# A minibinder for the copper chaperone PCu(A)C

An arginine sits on a strand of the copper chaperone PCu(A)C from Dasania, offering a positive charge and hydrogen-bond donors at an otherwise largely uncharged site. This protein, possibly one domain of it, was the target for a 63-residue minibinder. All structures and binding effects described here were computed, not measured.

Target: MRIIVTCLLLMMAGWVQAELKIEQAYVRGLPPGQPNTAAFMSLNNTGSQPLTLTAISSPAAQSVELHTSRQHGDMVHMEKLDSLQIAAAETVVLQPGGHHLMLLGLHQPLAEGDSVILQFSFSDGSQTSAKLAVRSVLNEPAAQQHQHHH

Starting binder: QPPPLFNLKEILEIAKKYPRESDEDIEKIYEEAKELAKKEGIDVEKYPFALFFIVVDIVQKLR

A model of the two together, with the target as the first chain:
């Protein structure tokens, strides 16, 4: 019991927040039988130092991984990335067909109206959290599919 | 081991055959794409969720 209380106090007192804005963020809502899904967002480093994203977690899933889709002609594959560097004042976009987060082993199905918390850890020991809305791909209006709108 | 390569053009042609209006439609497209990939010698199970997300990306783009 003392170990649990000590860990909670350290979390409250010791964490350094990354200077990162997480924008336009959502988790894809998929059919209930699918144990994994993706999350998309813009990662805007508002600080003066580069950030290297090294780990992501969520209470909604067993694990969260950074992935990318790579295309050569008509052929595509997905692969895991171990890290992502975001230069000072840079925005990196995580979007369908590019870099994205995979939520693996969902503890329960996610539907439109649900929310998911993501926790981001960086190589400098800083962290940040975001609360993402779930958006069903079948219920999204076609006009909401473009991430480049205002 | 290199990750499996999927043929986007073939998956697109499969997706066009279905109405793309329900979870059942997505599952049908995925199952047909999976069967085709297996017949072409692609190890779908090595990266078990990649094909499904490629299918969903195509369905979303076609809507």
């Amino acid at each position: 019991m003392r170990i649990i209380v000590t860990c909670l106090l350290l979390m409250m007192a010791g964490w350094v927040q990354a200077e990162l804005k997480i924008e336009q963020a959502y988790v894809r809502g998929l059919p209930p039988g699918q144990p994994n899904t993706a999350a998309f967002m813009s990662l805007n480093n508002t600080g003066s130092q580069p950030l290297t994203l090294t780990a992501i977690s969520s209470p909604a899933a067993q694990s969260v991984e950074l992935h990318t889709s790579r295309q050569h002609g008509d052929m595509v594959h997905m692969e895991k990335l171990d890290s992502l560097q975001i230069a000072a004042a840079e925005t990196v976009v995580l979007q369908p067909g590019g870099h994205h987060l995979m939520l693996l082993g969902l503890h329960q199905p996610l539907a439109e109206g649900d929310s998911v918390i993501l926790q981001f850890s960086f190589s400098d020991g800083s962290q940040t959290s975001a609360k993402l809305a779930v958006r069903s791909v079948l219920n999204e209006p076609a006009a909401q599919q473009h991430q480049h709108h205002h | 081991q290199p990750p499996p390569l999927f043929n986007l053009k073939e998956i697109l042609e499969i997706a066009k055959k279905y109405p793309r209006e329900s979870d059942e439609d997505i599952e049908k497209i995925y199952e047909e794409a999976k069967e085709l990939a297996k017949k072409e010698g692609i190890d779908v199970e090595k990266y078990p969720f990649a094909l499904f997300f490629i299918v969903v990306d195509i369905v979303q783009k076609l809507r």

In the starting model, that arginine, Arg28, met Asp57 and Gln60 on the binder's third helix. Phe49, Phe52 and Phe53 of the same helix lay against the target, while binder residues 3 to 9 followed the target's stretch from Asp74 to His77. A script chose the replacements, each time applying them to the current lead.

## Round 1: Y47S + D57S

With Y47S + D57S, predicted affinity fell. The binder's loop residue Tyr47 had only grazed target Met78, but Asp57 had formed a salt bridge with target Arg28 and rested on Pro96. Neither serine held a steady contact, and the binder shifted. The lost bridge seems the likelier cost, despite a new one between binder Arg20 and target Glu140.

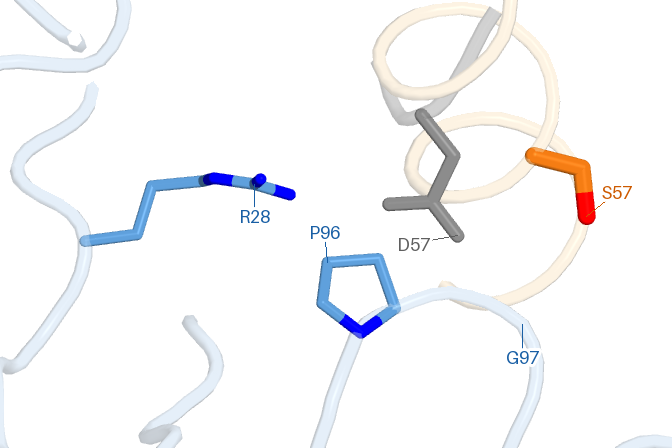
D57S beside target Arg28, Pro96 and Gly97, with the old side chain gray, the new one orange and target residues blue. Dashes in these pictures mark polar contacts in a single prediction; the discussion ignores those that don't recur across predictions.

## Round 2: K9N + F52N

The modelled interaction got weaker with K9N + F52N. In the first helix, Asn9 kept the lysine's contact with target Asp74 and added a hydrogen bond. Asn52 bonded to target Gln34 but gave up the ring's packing against Leu30 and Pro31. Polar contacts probably compensated poorly for uncovering that nonpolar loop.

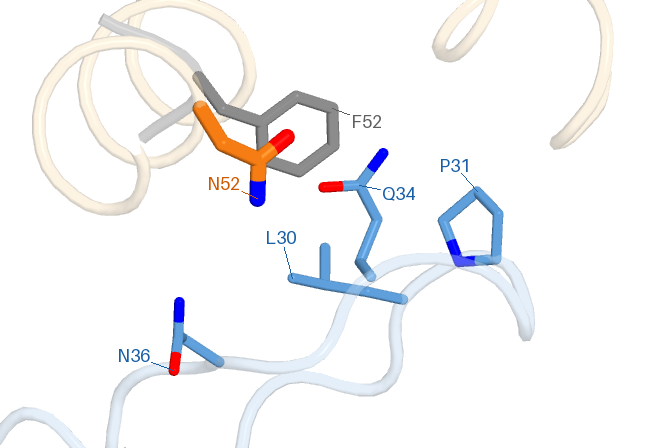
F52N with target Leu30, Pro31, Gln34 and Asn36.

## Round 3: I26V + D57Q

I26V + D57Q was predicted to be damaging. Val26, in the second helix, reached target Pro31 and Val137, where isoleucine had made little contact. The longer, neutral Gln57, however, lost Arg28 and only brushed the target. The binder moved, and its Phe53 left target Met102, suggesting that the arginine contact helped position the helix.

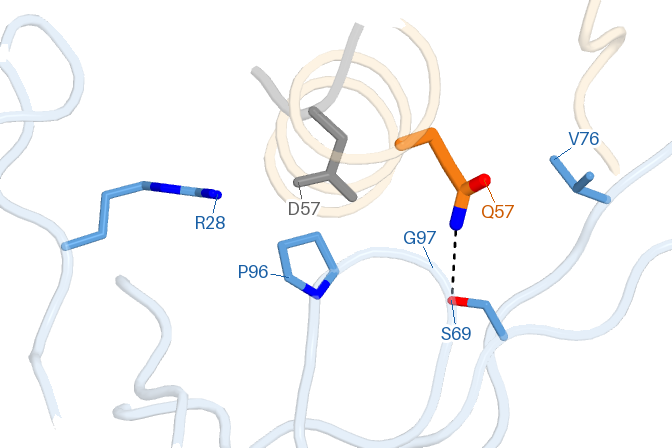
D57Q with target Arg28, Ser69, Val76, Pro96 and Gly97.

## Round 4: L5S + L8K

Predicted affinity dropped sharply with L5S + L8K. Binder Leu5 had lain on target Met75 and His77, while Leu8 had packed against Gln71 and Val76 and made a backbone hydrogen bond to Asp74. The variant had no reliable pose. Putting a charged lysine against the valine may have been costly, but the replacements were not separated.

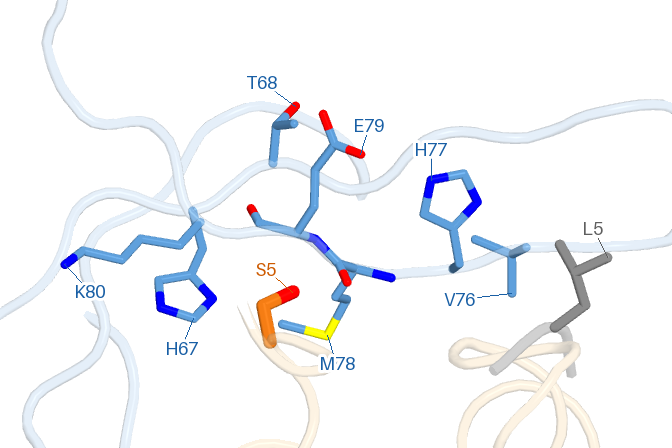
L5S, with the variant laid onto the earlier pose, beside target His67, Thr68 and Val76 through Lys80.

## Round 5: P3F + F6Y

The modelled interface improved with P3F + F6Y, which became the current lead. In the binder's N-terminal loop, Pro3 had touched target His77, whereas Phe3 spread over His67, Met78 and Glu79. Tyr6 simply preserved the backbone hydrogen bond to target Val76. The broader packing of a ring at position 3 is the more plausible explanation.

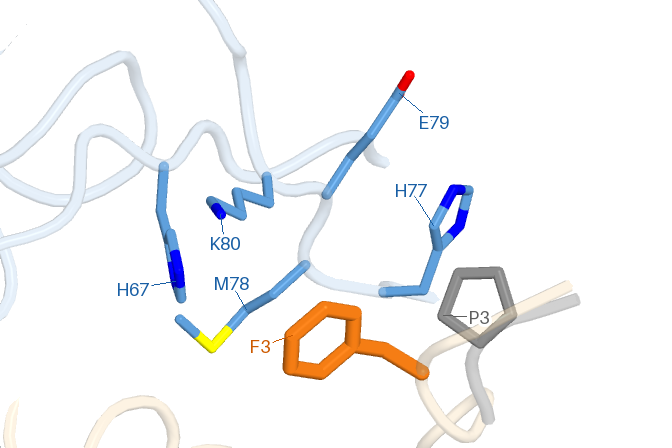
P3F with target His67 and His77 through Lys80.

## Round 6: F3V + P4Y

F3V + P4Y was predicted to be severely damaging. Val3 retreated to target His77, abandoning the surface the ring had covered. Tyr4 gained packing and a backbone hydrogen bond with target Met78, which Pro4 had lacked, but binder Phe49 lost that methionine. An aromatic residue one position along apparently could not stand in for Phe3.

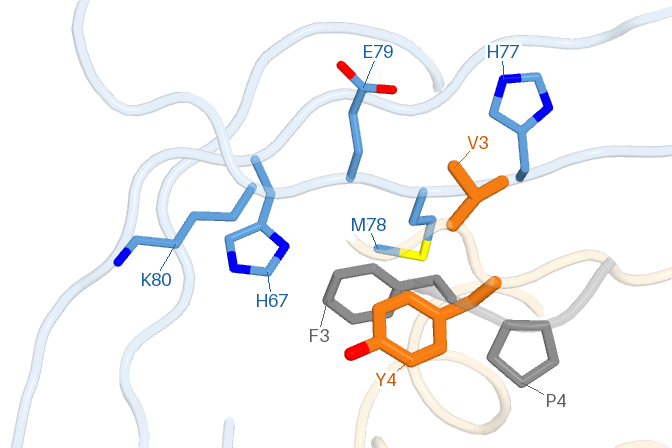
F3V + P4Y with target His67 and His77 through Lys80.

## Round 7: Y6H + F49L

For Y6H + F49L, predicted affinity was much lower, and no dependable pose emerged. Binder Tyr6 had bonded through its backbone, which histidine could also do. Phe49 had covered target Asn36, His67, Met78, Met102 and Leu104. I suspect leucine was too small for that broad patch, though the histidine cannot be cleared.

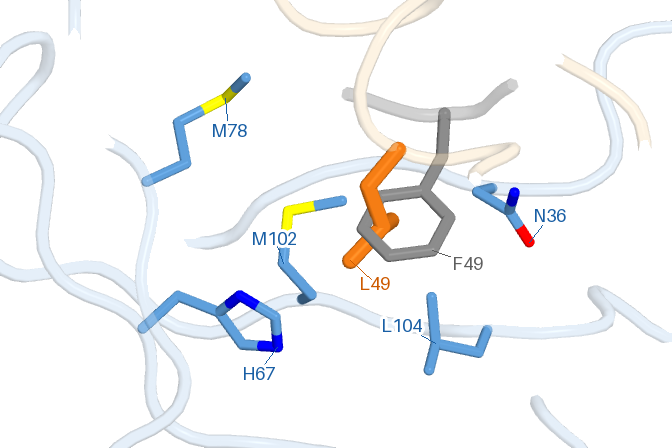
F49L with target Asn36, His67, Met78, Met102 and Leu104.

## Round 8: F52Q + F53V

The modelled interface deteriorated badly with F52Q + F53V. Binder Phe52 had packed against target Leu30 and Gln34, and Phe53 against Ala38, Phe40, His100 and Met102. The binder now adopted another pose, with Gln52 bonded to target Arg28 and Val53 scarcely reaching Met78. Removing both rings probably took away much of the helix's hydrophobic footing.

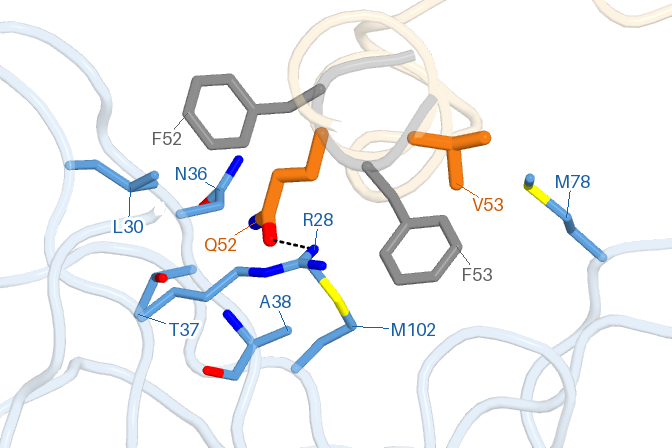
F52Q + F53V, with the old binder laid onto the new pose, beside target Arg28, Leu30, Asn36, Thr37, Ala38, Met78 and Met102.

## Round 9: L5S + I26R

Predicted affinity rose with L5S + I26R, and both were carried forward. Ser5 retained only target Met75 from the leucine's contacts. Arg26 settled against target Val137, which isoleucine had just grazed, and binder Gln60 gained hydrogen bonds to Glu140 and the Val137 backbone. Those bonds may explain the gain. Serine's acceptability here also cast suspicion on L8K in round 4.

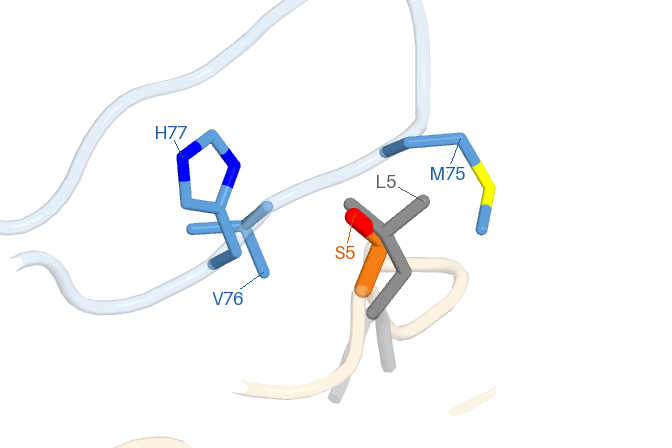
L5S with target Met75, Val76 and His77.

## Round 10: R26I + F49M

R26I + F49M made the modelled interaction weaker. Ile26 hardly reached target Val137, and binder Gln60 lost its backbone bond there. Met49 kept target Met102 but let go of Asn36 and His67. As with leucine, a nonaromatic side chain seemed a poor substitute at 49, although the reversion may have contributed.

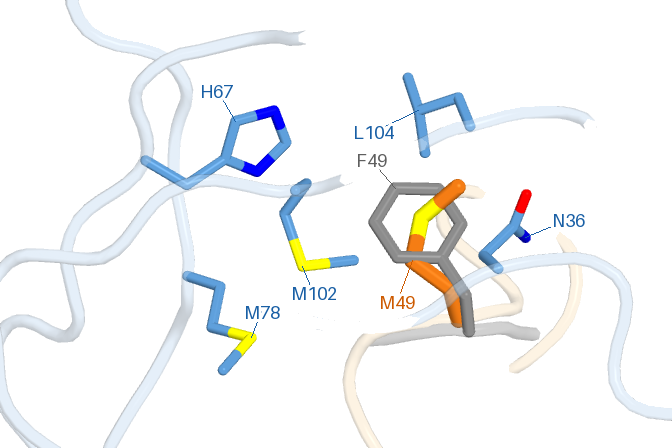
F49M with target Asn36, His67, Met78, Met102 and Leu104.

## Round 11: F53Y + D57N

Predicted affinity fell steeply with F53Y + D57N. In the current lead, Phe53 lay against target Leu30, Asn36, Thr37 and Met102, while Asp57 engaged Arg28, Pro96 and the Gly97 backbone. The variant could not be placed with confidence, leaving no contacts to explain why such conservative replacements cost so much.

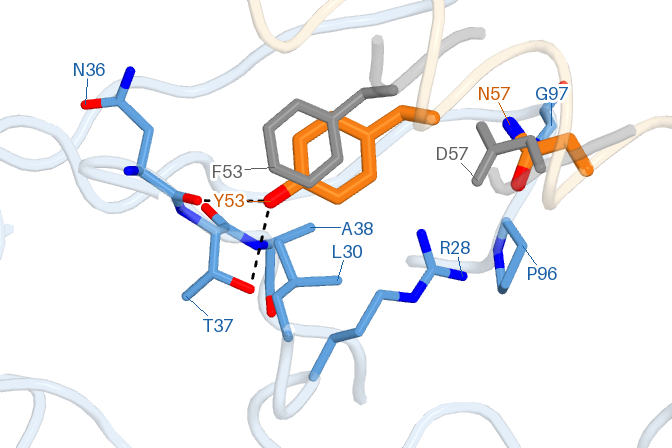
F53Y + D57N with target Arg28, Leu30, Asn36, Thr37, Ala38, Pro96 and Gly97.

## Round 12: D57Q + K61R

D57Q + K61R was predicted to be highly damaging. Gln57 lost the aspartate's contacts with target Arg28, Pro96 and Gly97, and Arg61 lost the lysine's contact with target Ala143. The binder slid, as in round 3, again suggesting that glutamine fitted poorly beside the arginine.

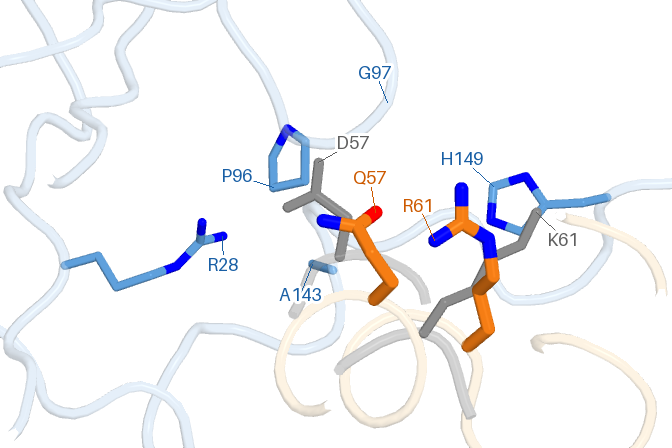
D57Q + K61R with target Arg28, Pro96, Gly97, Ala143 and His149.

## Round 13: E40K + D57N

E40K + D57N was predicted to be advantageous and became the current lead. Binder position 40, in the second helix, made no steady target contact before or after. Asn57 traded the salt bridge for a hydrogen bond to target Arg28, kept Pro96 and lost Gly97. A negative charge was therefore apparently dispensable. The contacts do not explain the gain, though both replacements made the binder more positive.

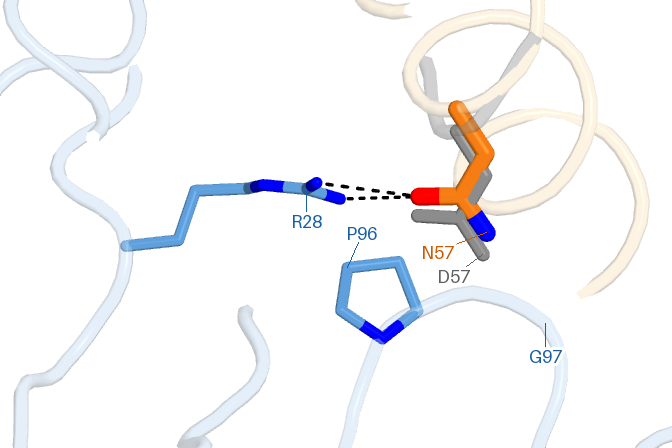
D57N with target Arg28, Pro96 and Gly97.

## Round 14: R26I + V56S

Predicted affinity was essentially unchanged by R26I + V56S, so the current lead stayed. Ile26 packed on target Leu138, which Arg26 had only skimmed, and Ser56 touched target Arg28 as valine had. Binder Gln60 and Arg63 lost hydrogen bonds, perhaps offset by new packing on target Pro31. Neither replaced side chain looked essential.

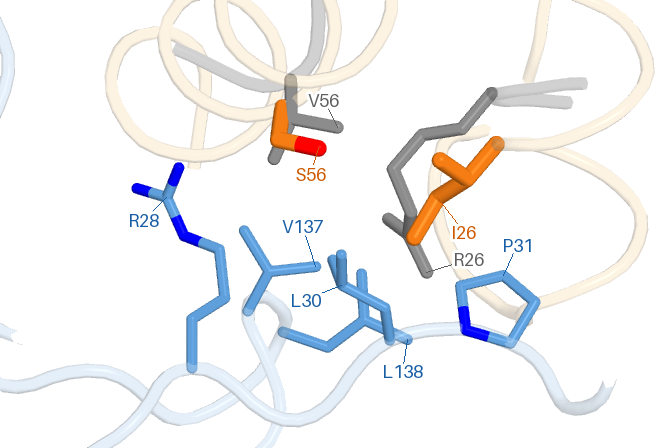
V56S + R26I with target Arg28, Leu30, Pro31, Val137 and Leu138.

## Round 15: F53Y + V59I

F53Y + V59I was predicted to be tolerated, with no real gain, and was not kept. Tyr53 preserved the ring's packing on target Ala38, Phe40, Met78, His100 and Met102, adding a hydrogen bond to His100. Binder position 59 stayed clear of the target. Tyrosine thus coexisted with Asn57 here, so the round 11 result presumably depended on context, such as Glu40.

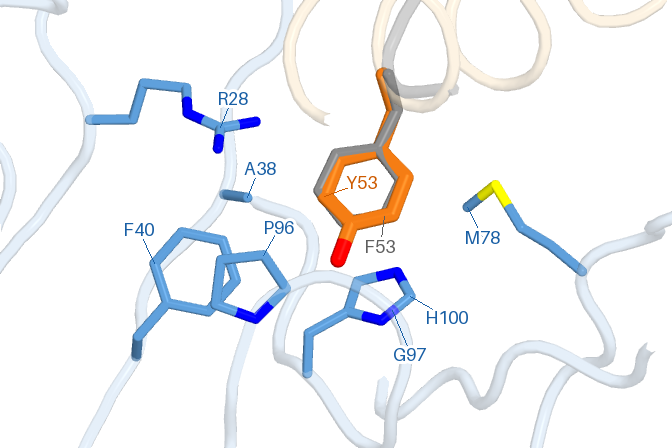
F53Y with target Arg28, Ala38, Phe40, Met78, Pro96, Gly97 and His100.

## Round 16: A50Q + F53E

The modelled interaction got far weaker with A50Q + F53E. Gln50 packed on target Met78, which alanine had barely reached, while binder Phe49 lost it. Glu53 bonded to target His100 but gave up Ala38, Phe40 and Met102. Tyrosine had made a similar bond with its packing intact, so the missing ring and a charge in nonpolar surroundings were likely costs.

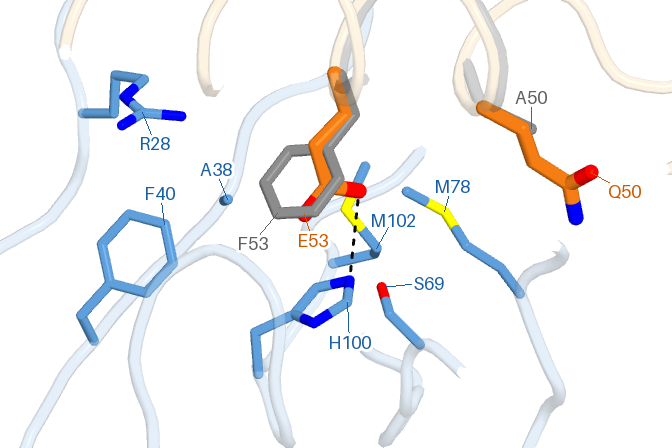
F53E + A50Q with target Arg28, Ala38, Phe40, Ser69, Met78, His100 and Met102.

## Round 17: N57Q + R63I

Predicted affinity was lower with N57Q + R63I. Gln57 bonded to the target's Gly97 backbone, leaving Arg28 and Pro96. At the binder's C-terminus, Ile63 lost the arginine's hydrogen bond to the target's Val137 backbone. Either loss could have mattered, but glutamine had again missed Arg28.

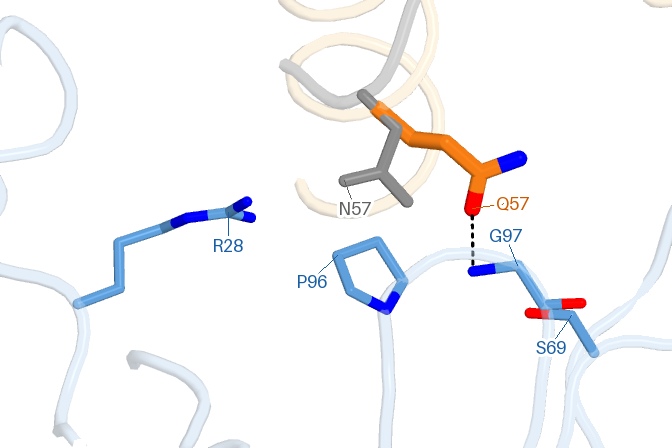
N57Q with target Arg28, Ser69, Pro96 and Gly97.

## The final design

The best design came from round 13 and carried P3F + L5S + F6Y + I26R + E40K + D57N. Its predicted affinity was much higher than at the start, and its interface was modelled with confidence.

Final binder: QPFPSYNLKEILEIAKKYPRESDEDREKIYEEAKELAKKKGIDVEKYPFALFFIVVNIVQKLR

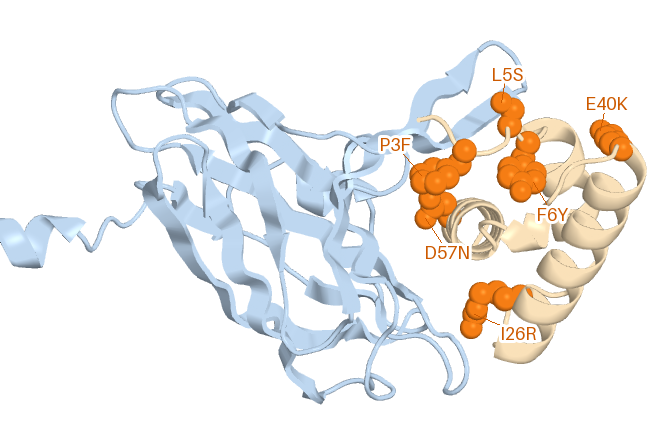
The final complex, with the target pale blue, the binder pale orange and side chains that differ from the start as orange spheres.

## What this target wants

Because replacements came in pairs, these preferences are inferences. The predictions favored aromatic rings at binder positions 3, 49, 52 and 53. Phe3 and Phe49 shared target His67 and Met78, with Phe49 extending to Met102 and Leu104. Phe52 covered target Leu30, and either phenylalanine or tyrosine at 53 covered Ala38, Phe40, His100 and Met102.

Beside target Arg28, the predictions favored a short hydrogen-bond acceptor at binder position 57, asparagine or aspartate. They also supported keeping Leu8 against target Val76, along with the backbone bonds from binder residues 3, 6 and 8 to target Met78, Val76 and Asp74. Binder Gln60 and Arg63 added bonds around target Val137, while positions 5, 26, 56 and 59 appeared more forgiving.

The models argued against serine or glutamine at 57, a charge at 8 or 53, and exchanging any of those rings for a nonaromatic side chain, even one that gains a hydrogen bond.